# Binding a strand edge on a HAD family hydrolase

The exposed edge of a β-sheet offers backbone hydrogen bonds to almost any strand, so a selective binder must also match the surrounding side chains. On this HAD family hydrolase from an unclassified Mesorhizobium, those form a patchwork of hydrophobic and charged groups.

Target sequence: MGADTLKHFIFDCDDVLLDWVGGFRDFLVEIGHTPAEPRPRDWSMAEWIGIEDAATFRLIEIFNSSPAFGQLKPYDDALEMVRQLKDEGHTLTVLTSCSDDPSIVNRRVQNLRDCFGDAFPRVICLPLGQSKSQWLEVLRPGIWIEDNYKNALCGERAGHKTFILRRPHNRKHEIDGVDDVVTWVGTLAEVI

Starting binder sequence: MKRYMIRSNGAYIYIEEDDDDDDDDDDDDDDLKELIKYLNELRKKKGKPPLKKDDIIFPFDDR

In this 63-residue minibinder, the second strand of a hairpin pairs with the target strand running from Arg122 to Leu126, while a helix and the C-terminal tail lie alongside. All structures and binding effects here are computed predictions, and none is measured.

Each mutant is made from the reference, the best binder so far, and compared with it. Its mutations are carried forward only if it becomes the new reference.

## The hairpin and the tail

Compared with the reference, the binder carrying Gly10Ile shows a large loss of predicted affinity. Gly10 sits in the hairpin turn, just brushing target Pro127 and Gln130. The mutant cannot be placed reliably, perhaps because β-branched isoleucine is poorly suited to a tight turn.

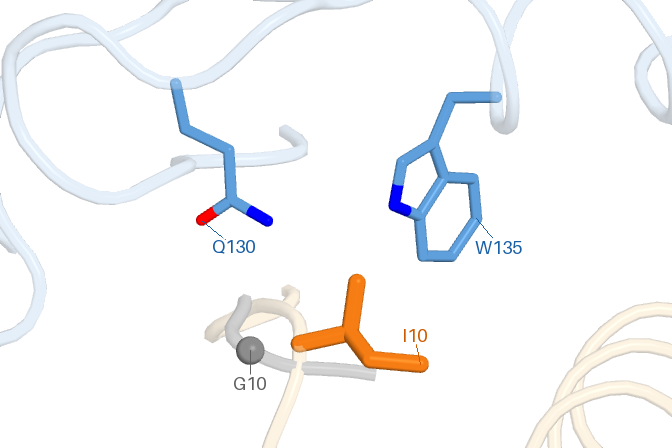
Gly10Ile near target Gln130 and Trp135, with the old residue gray, the new one orange and the target's residues blue. Dashes in these pictures mark polar contacts in a single prediction; some don't hold up in repeat predictions, and the text doesn't count them.

For Tyr12Leu, the computed outcome is negative for binding. Tyr12, on the second strand, rests against target Asp100, Pro102 and Val105 and pairs its backbone with target Cys125. No dependable binding mode emerges with leucine, which suggests that a flat ring fits here better than a branched aliphatic group.

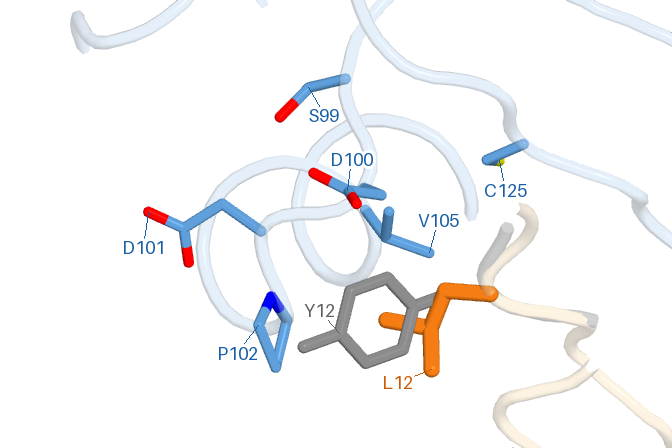
Tyr12Leu beside target Asp100, Pro102, Val105 and Cys125.

With Ile15Ala + Phe60Val, the complex is predicted to form less readily. Strand residue Ile15 leans on target Arg122, and tail residue Phe60 covers target Asn106 and Val109. Both mutations remove nonpolar surface, but the mutant's position is uncertain and neither can be singled out.

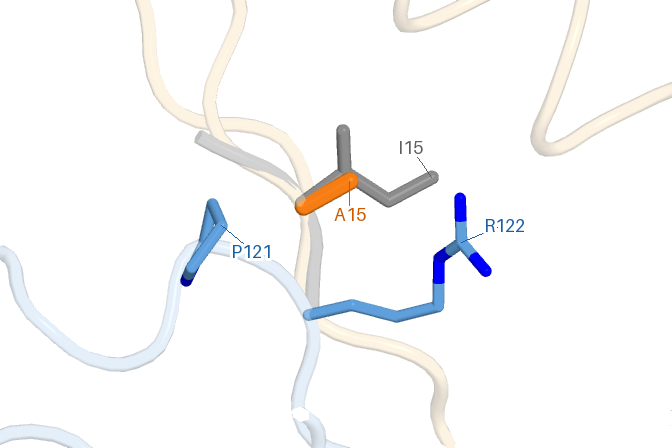
Ile15Ala beside target Pro121 and Arg122.

Within the binder, Ala11Tyr + Glu16Met sharply decreases predicted affinity. Ala11 fits against target Leu126 and Trp135. Glu16, further along the strand, forms a salt bridge with target Arg113 and backbone hydrogen bonds to target Pro121 and Arg122. The model finds no convincing complex; crowding by tyrosine, loss of the charge, or both could be responsible.

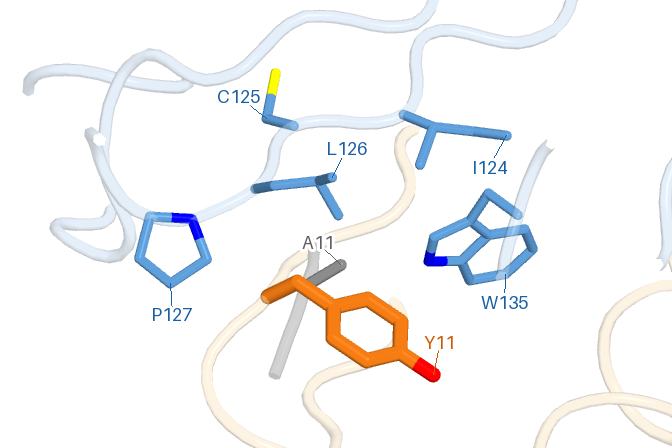
Ala11Tyr among target Ile124, Leu126, Pro127 and Trp135.

After Ile15Leu, predicted affinity is reduced. The isomer has the same bulk to offer target Arg122, yet yields no reliable placement. Shape probably matters, since leucine lacks the β-branch that favors an extended strand.

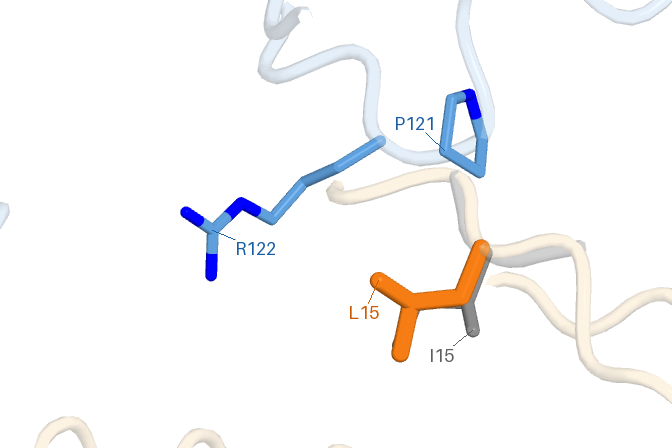
Ile15Leu beside target Pro121 and Arg122.

The binder carrying Ile15Phe + Glu16Ala shows a large drop in computed affinity. It brings a bulky ring to the position facing target Arg122 and removes the acid that pairs with target Arg113. Its binding mode is unresolved, and either mutation could be the cause.

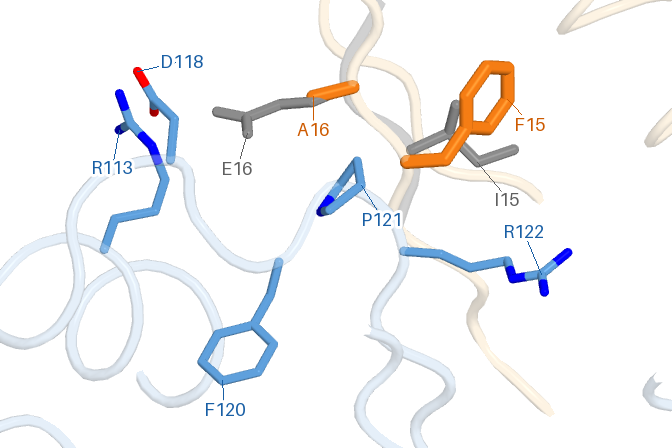
Ile15Phe + Glu16Ala near target Arg113, Asp118, Pro121 and Arg122.

The computed effect of Phe60Pro is unfavorable for binding. Proline cannot spread over target Asn106 and Val109 as the phenyl ring does, and it constrains the tail's backbone. Either difference might explain why no well-defined complex appears.

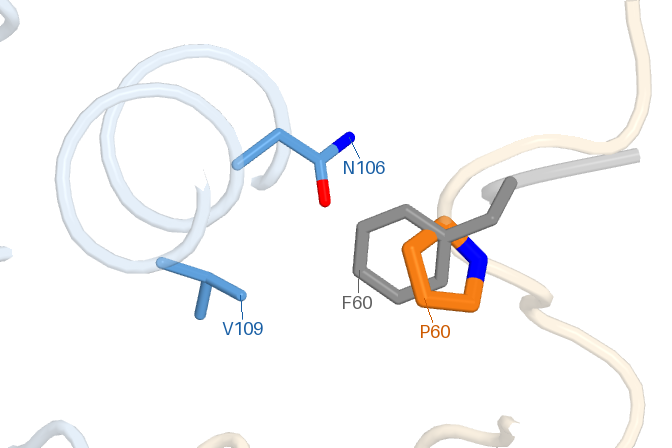
Phe60Pro beside target Asn106 and Val109.

With Met5Leu, the modelled complex forms less readily. Met5 reaches from the first strand to target Val105. The mutant has no trustworthy pose, so it is only an inference that methionine's slender, flexible chain fits where a branched one does not.

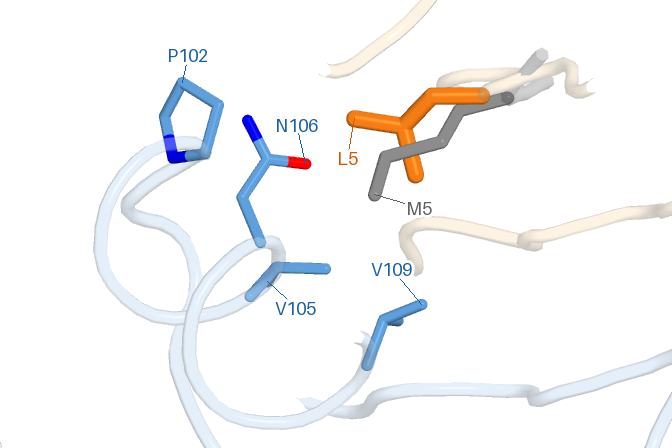
Met5Leu near target Pro102, Val105, Asn106 and Val109.

Tyr14Met + Phe60His greatly decreases predicted affinity. Tyr14 lies in the middle of the paired strand, its backbone bonded to target Val123 and its ring against target Val109, which binder Phe60 also touches. Losing both large rings may uncover this hydrophobic spot, although the mutant's placement is uncertain and the two effects cannot be separated.

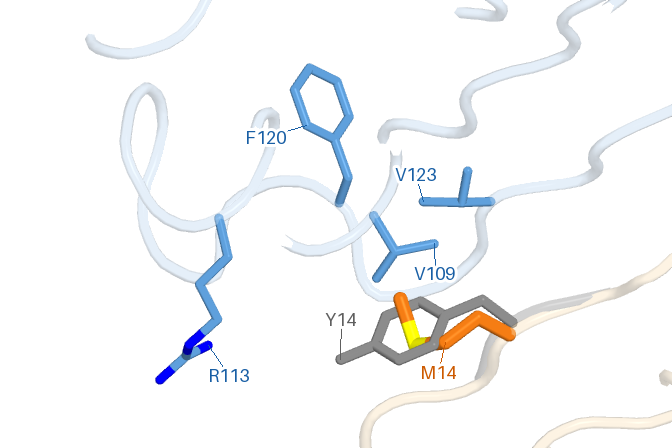
Tyr14Met near target Val109, Arg113, Phe120 and Val123.

## The turn and the paired strand

After Gly10Lys, predicted affinity is improved, and this mutant becomes the reference. Where glycine only grazed the surface, lysine lies against target Asp100 and Pro127. Binder Tyr12 gains a hydrogen bond to the backbone of target Asp100, and binder Leu35 meets target Ile124 and Trp135, while binder Asn9 leaves that tryptophan.

The turn can therefore hold a side chain. Unlike isoleucine, lysine is unbranched, and its charge plausibly suits the nearby aspartate, although no salt bridge is seen.

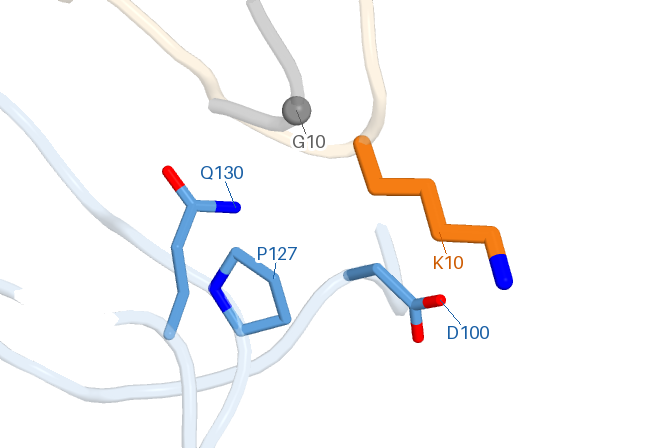
Gly10Lys beside target Asp100, Pro127 and Gln130.

The binder carrying Tyr12His + Ile15Val shows a gain in predicted affinity and becomes the reference. His12 keeps the contacts with target Asp100, Pro102 and Val105 and the pairing with target Cys125, but gives up tyrosine's hydrogen bond to Asp100. Val15 only skims target Pro121 and Arg122. That arginine loses a backbone hydrogen bond with binder Asp28 but gains a salt bridge with binder Asp29 and contact with binder Leu35.

Neither mutation can take the credit alone. Still, they preserve what the leucines did not: a flat ring at position 12 and a β-branch at position 15.

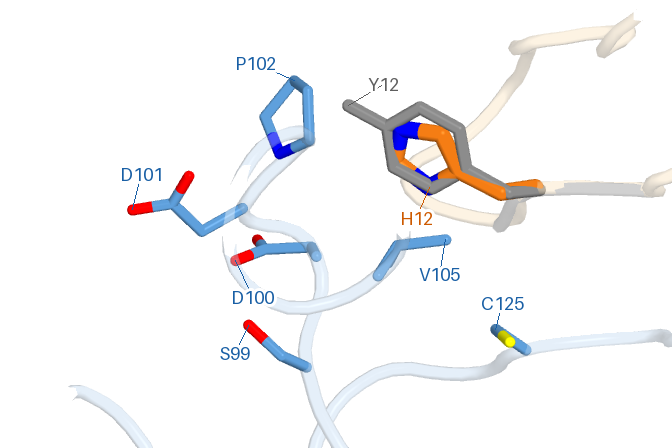
Tyr12His beside target Asp100, Pro102, Val105 and Cys125.

## The helix and the flanking contacts

For Tyr38Leu, the computed outcome is strongly negative for binding. From the binder's helix, Tyr38 spans target Trp135 and Val138, whereas leucine reaches only the valine. Binder Ala11 also loses target Trp135, and binder Lys10 loses target Asp100. The aromatic ring apparently helps to seat the hairpin as well as the helix.

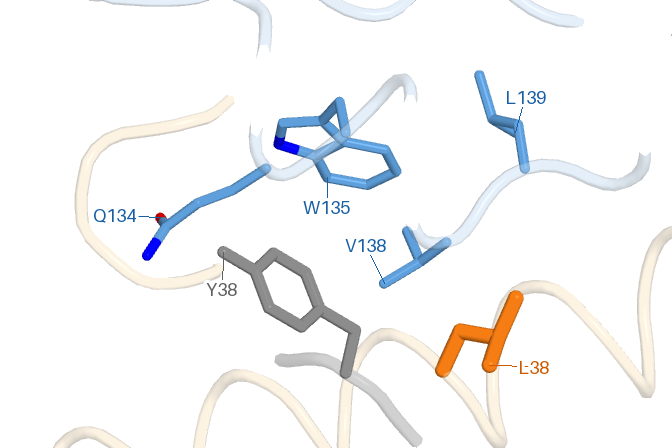
Tyr38Leu near target Gln134, Trp135, Val138 and Leu139.

With Asp61Phe, the complex is predicted to form more readily, and the mutant becomes the reference. The aspartate in the tail has no lasting contact, but phenylalanine settles against target Val109, Gln110 and Arg113. Its ring probably benefits from covering the valine and the aliphatic stems of the two polar residues. Binder Met5 also reaches target Val109, and binder Phe60 gains a backbone hydrogen bond to target Asn106.

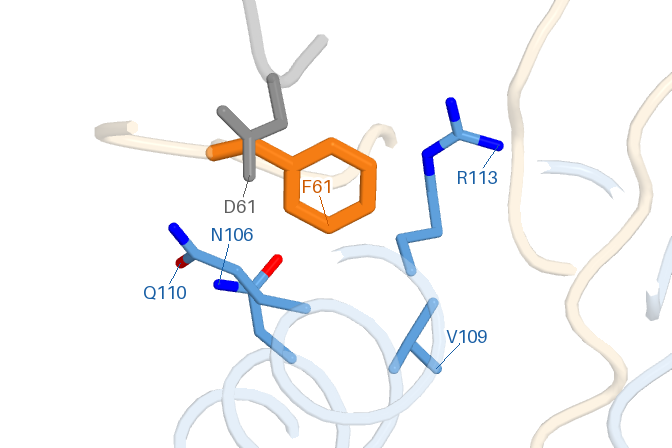
Asp61Phe beside target Asn106, Val109, Gln110 and Arg113.

Glu34Gly + Leu42Ile leaves predicted affinity essentially unaltered, so the reference stands. Both sites are in the helix. Position 34 only grazes target Val138 before and after, and position 42 makes no steady contact, so little interface is at stake.

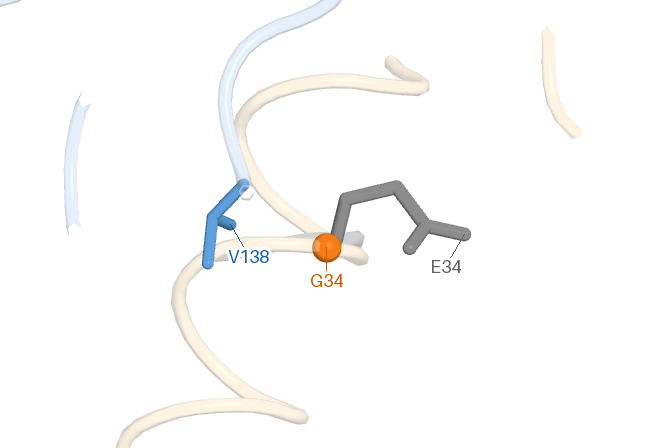
Glu34Gly near target Val138.

After Leu42Ile alone, predicted affinity is again about the same, and the mutation is not kept. Neither isomer engages the target consistently, which suggests why this swap matters less than the reverse one at position 15.

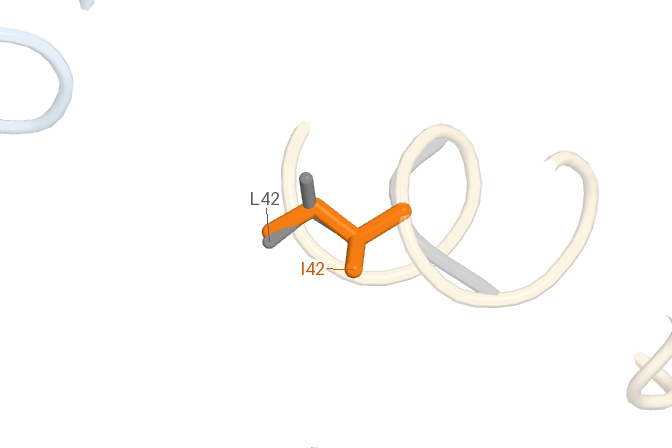
Leu42Ile, with no target residue close enough to draw.

The binder carrying Tyr38Leu + Arg43Leu shows a large loss of predicted affinity. Helix residue Arg43 has no stable target contact, while Tyr38 covers target Trp135 and Val138. The mutant cannot be placed with confidence. The earlier result for Tyr38Leu makes it the likelier cause, though Arg43Leu may contribute.

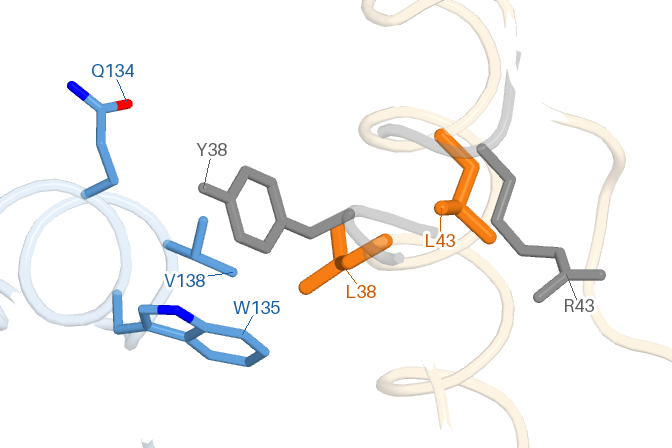
Tyr38Leu + Arg43Leu laid onto the reference's pose, near target Gln134, Trp135 and Val138.

The computed effect of Met5Tyr is strongly unfavorable for binding. Met5 now touches both target Val105 and Val109, and the mutant yields no credible complex. As with leucine, a wider, less pliable side chain seems unable to take methionine's place.

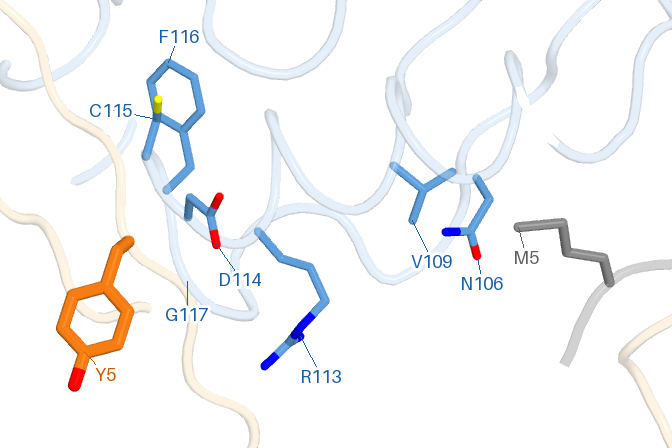
Met5Tyr laid onto the reference's pose, near target Asn106, Val109, Arg113 and Asp114.

With Tyr38Leu alone, now in the reference containing Phe61, the modelled complex forms much less readily. Leucine again keeps target Val138 and loses Trp135, and binder Lys10 and Ala11 again lose their contacts with target Asp100 and Trp135. Binder Leu42 comes to touch the target's tryptophan and valine, but evidently does not replace the ring.

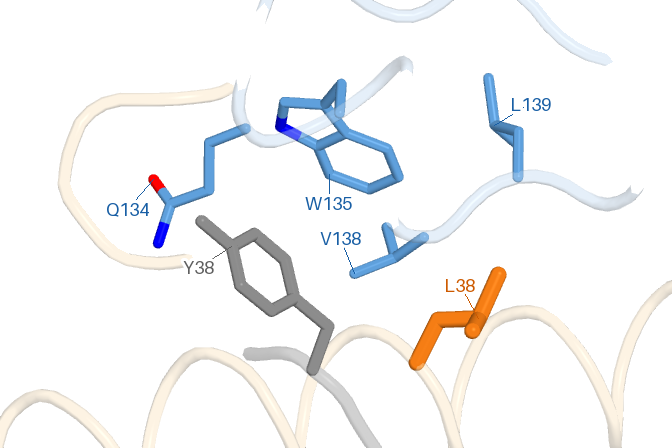
Tyr38Leu beside target Gln134, Trp135, Val138 and Leu139.

## What the target asks of a binder

The best design carries Gly10Lys + Tyr12His + Ile15Val + Asp61Phe. It has a confidently modelled interface and is predicted to bind far better than the starting binder.

Final binder sequence: MKRYMIRSNKAHIYVEEDDDDDDDDDDDDDDLKELIKYLNELRKKKGKPPLKKDDIIFPFFDR

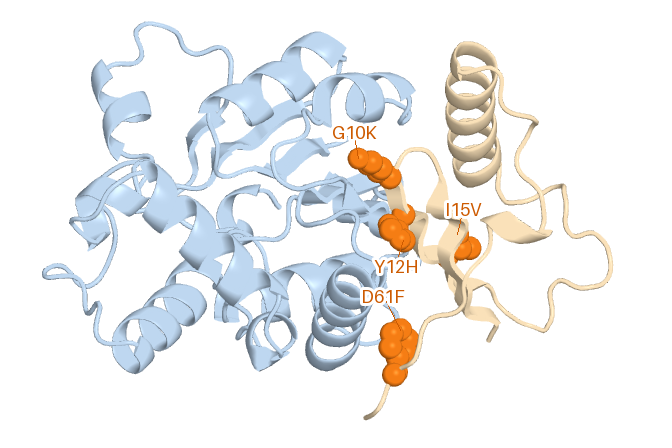
The final complex, with the target pale blue, the binder pale orange and the side chains that differ from the start as orange spheres.

The predictions favor a strand whose positions 12, 14 and 16 pair with the backbone of target Cys125, Val123 and Pro121. They favor a flat ring at binder position 12, a β-branched residue at 15 and lysine in the turn at 10. Binder Ala11, Tyr14 and Glu16, the partner of target Arg113, seem worth keeping, although each is changed only alongside another mutation.

Nonpolar contacts flank this strand. Target Trp135 and Val138 favor an aromatic residue at binder position 38. The target helix bearing Val105 and Val109 favors flexible methionine at binder position 5 and phenylalanine at 60 and 61. At the rim, binder Asp29 and Asp31 complement target Arg122 and Arg140, while binder positions 34 and 42 tolerate the changes tried.

The predictions argue against isoleucine in the turn, proline at 60, leucine or tyrosine at 5, and leucine at 12, 15 or 38. On this surface, they favor matching the shape of a side chain over simply supplying hydrophobic bulk.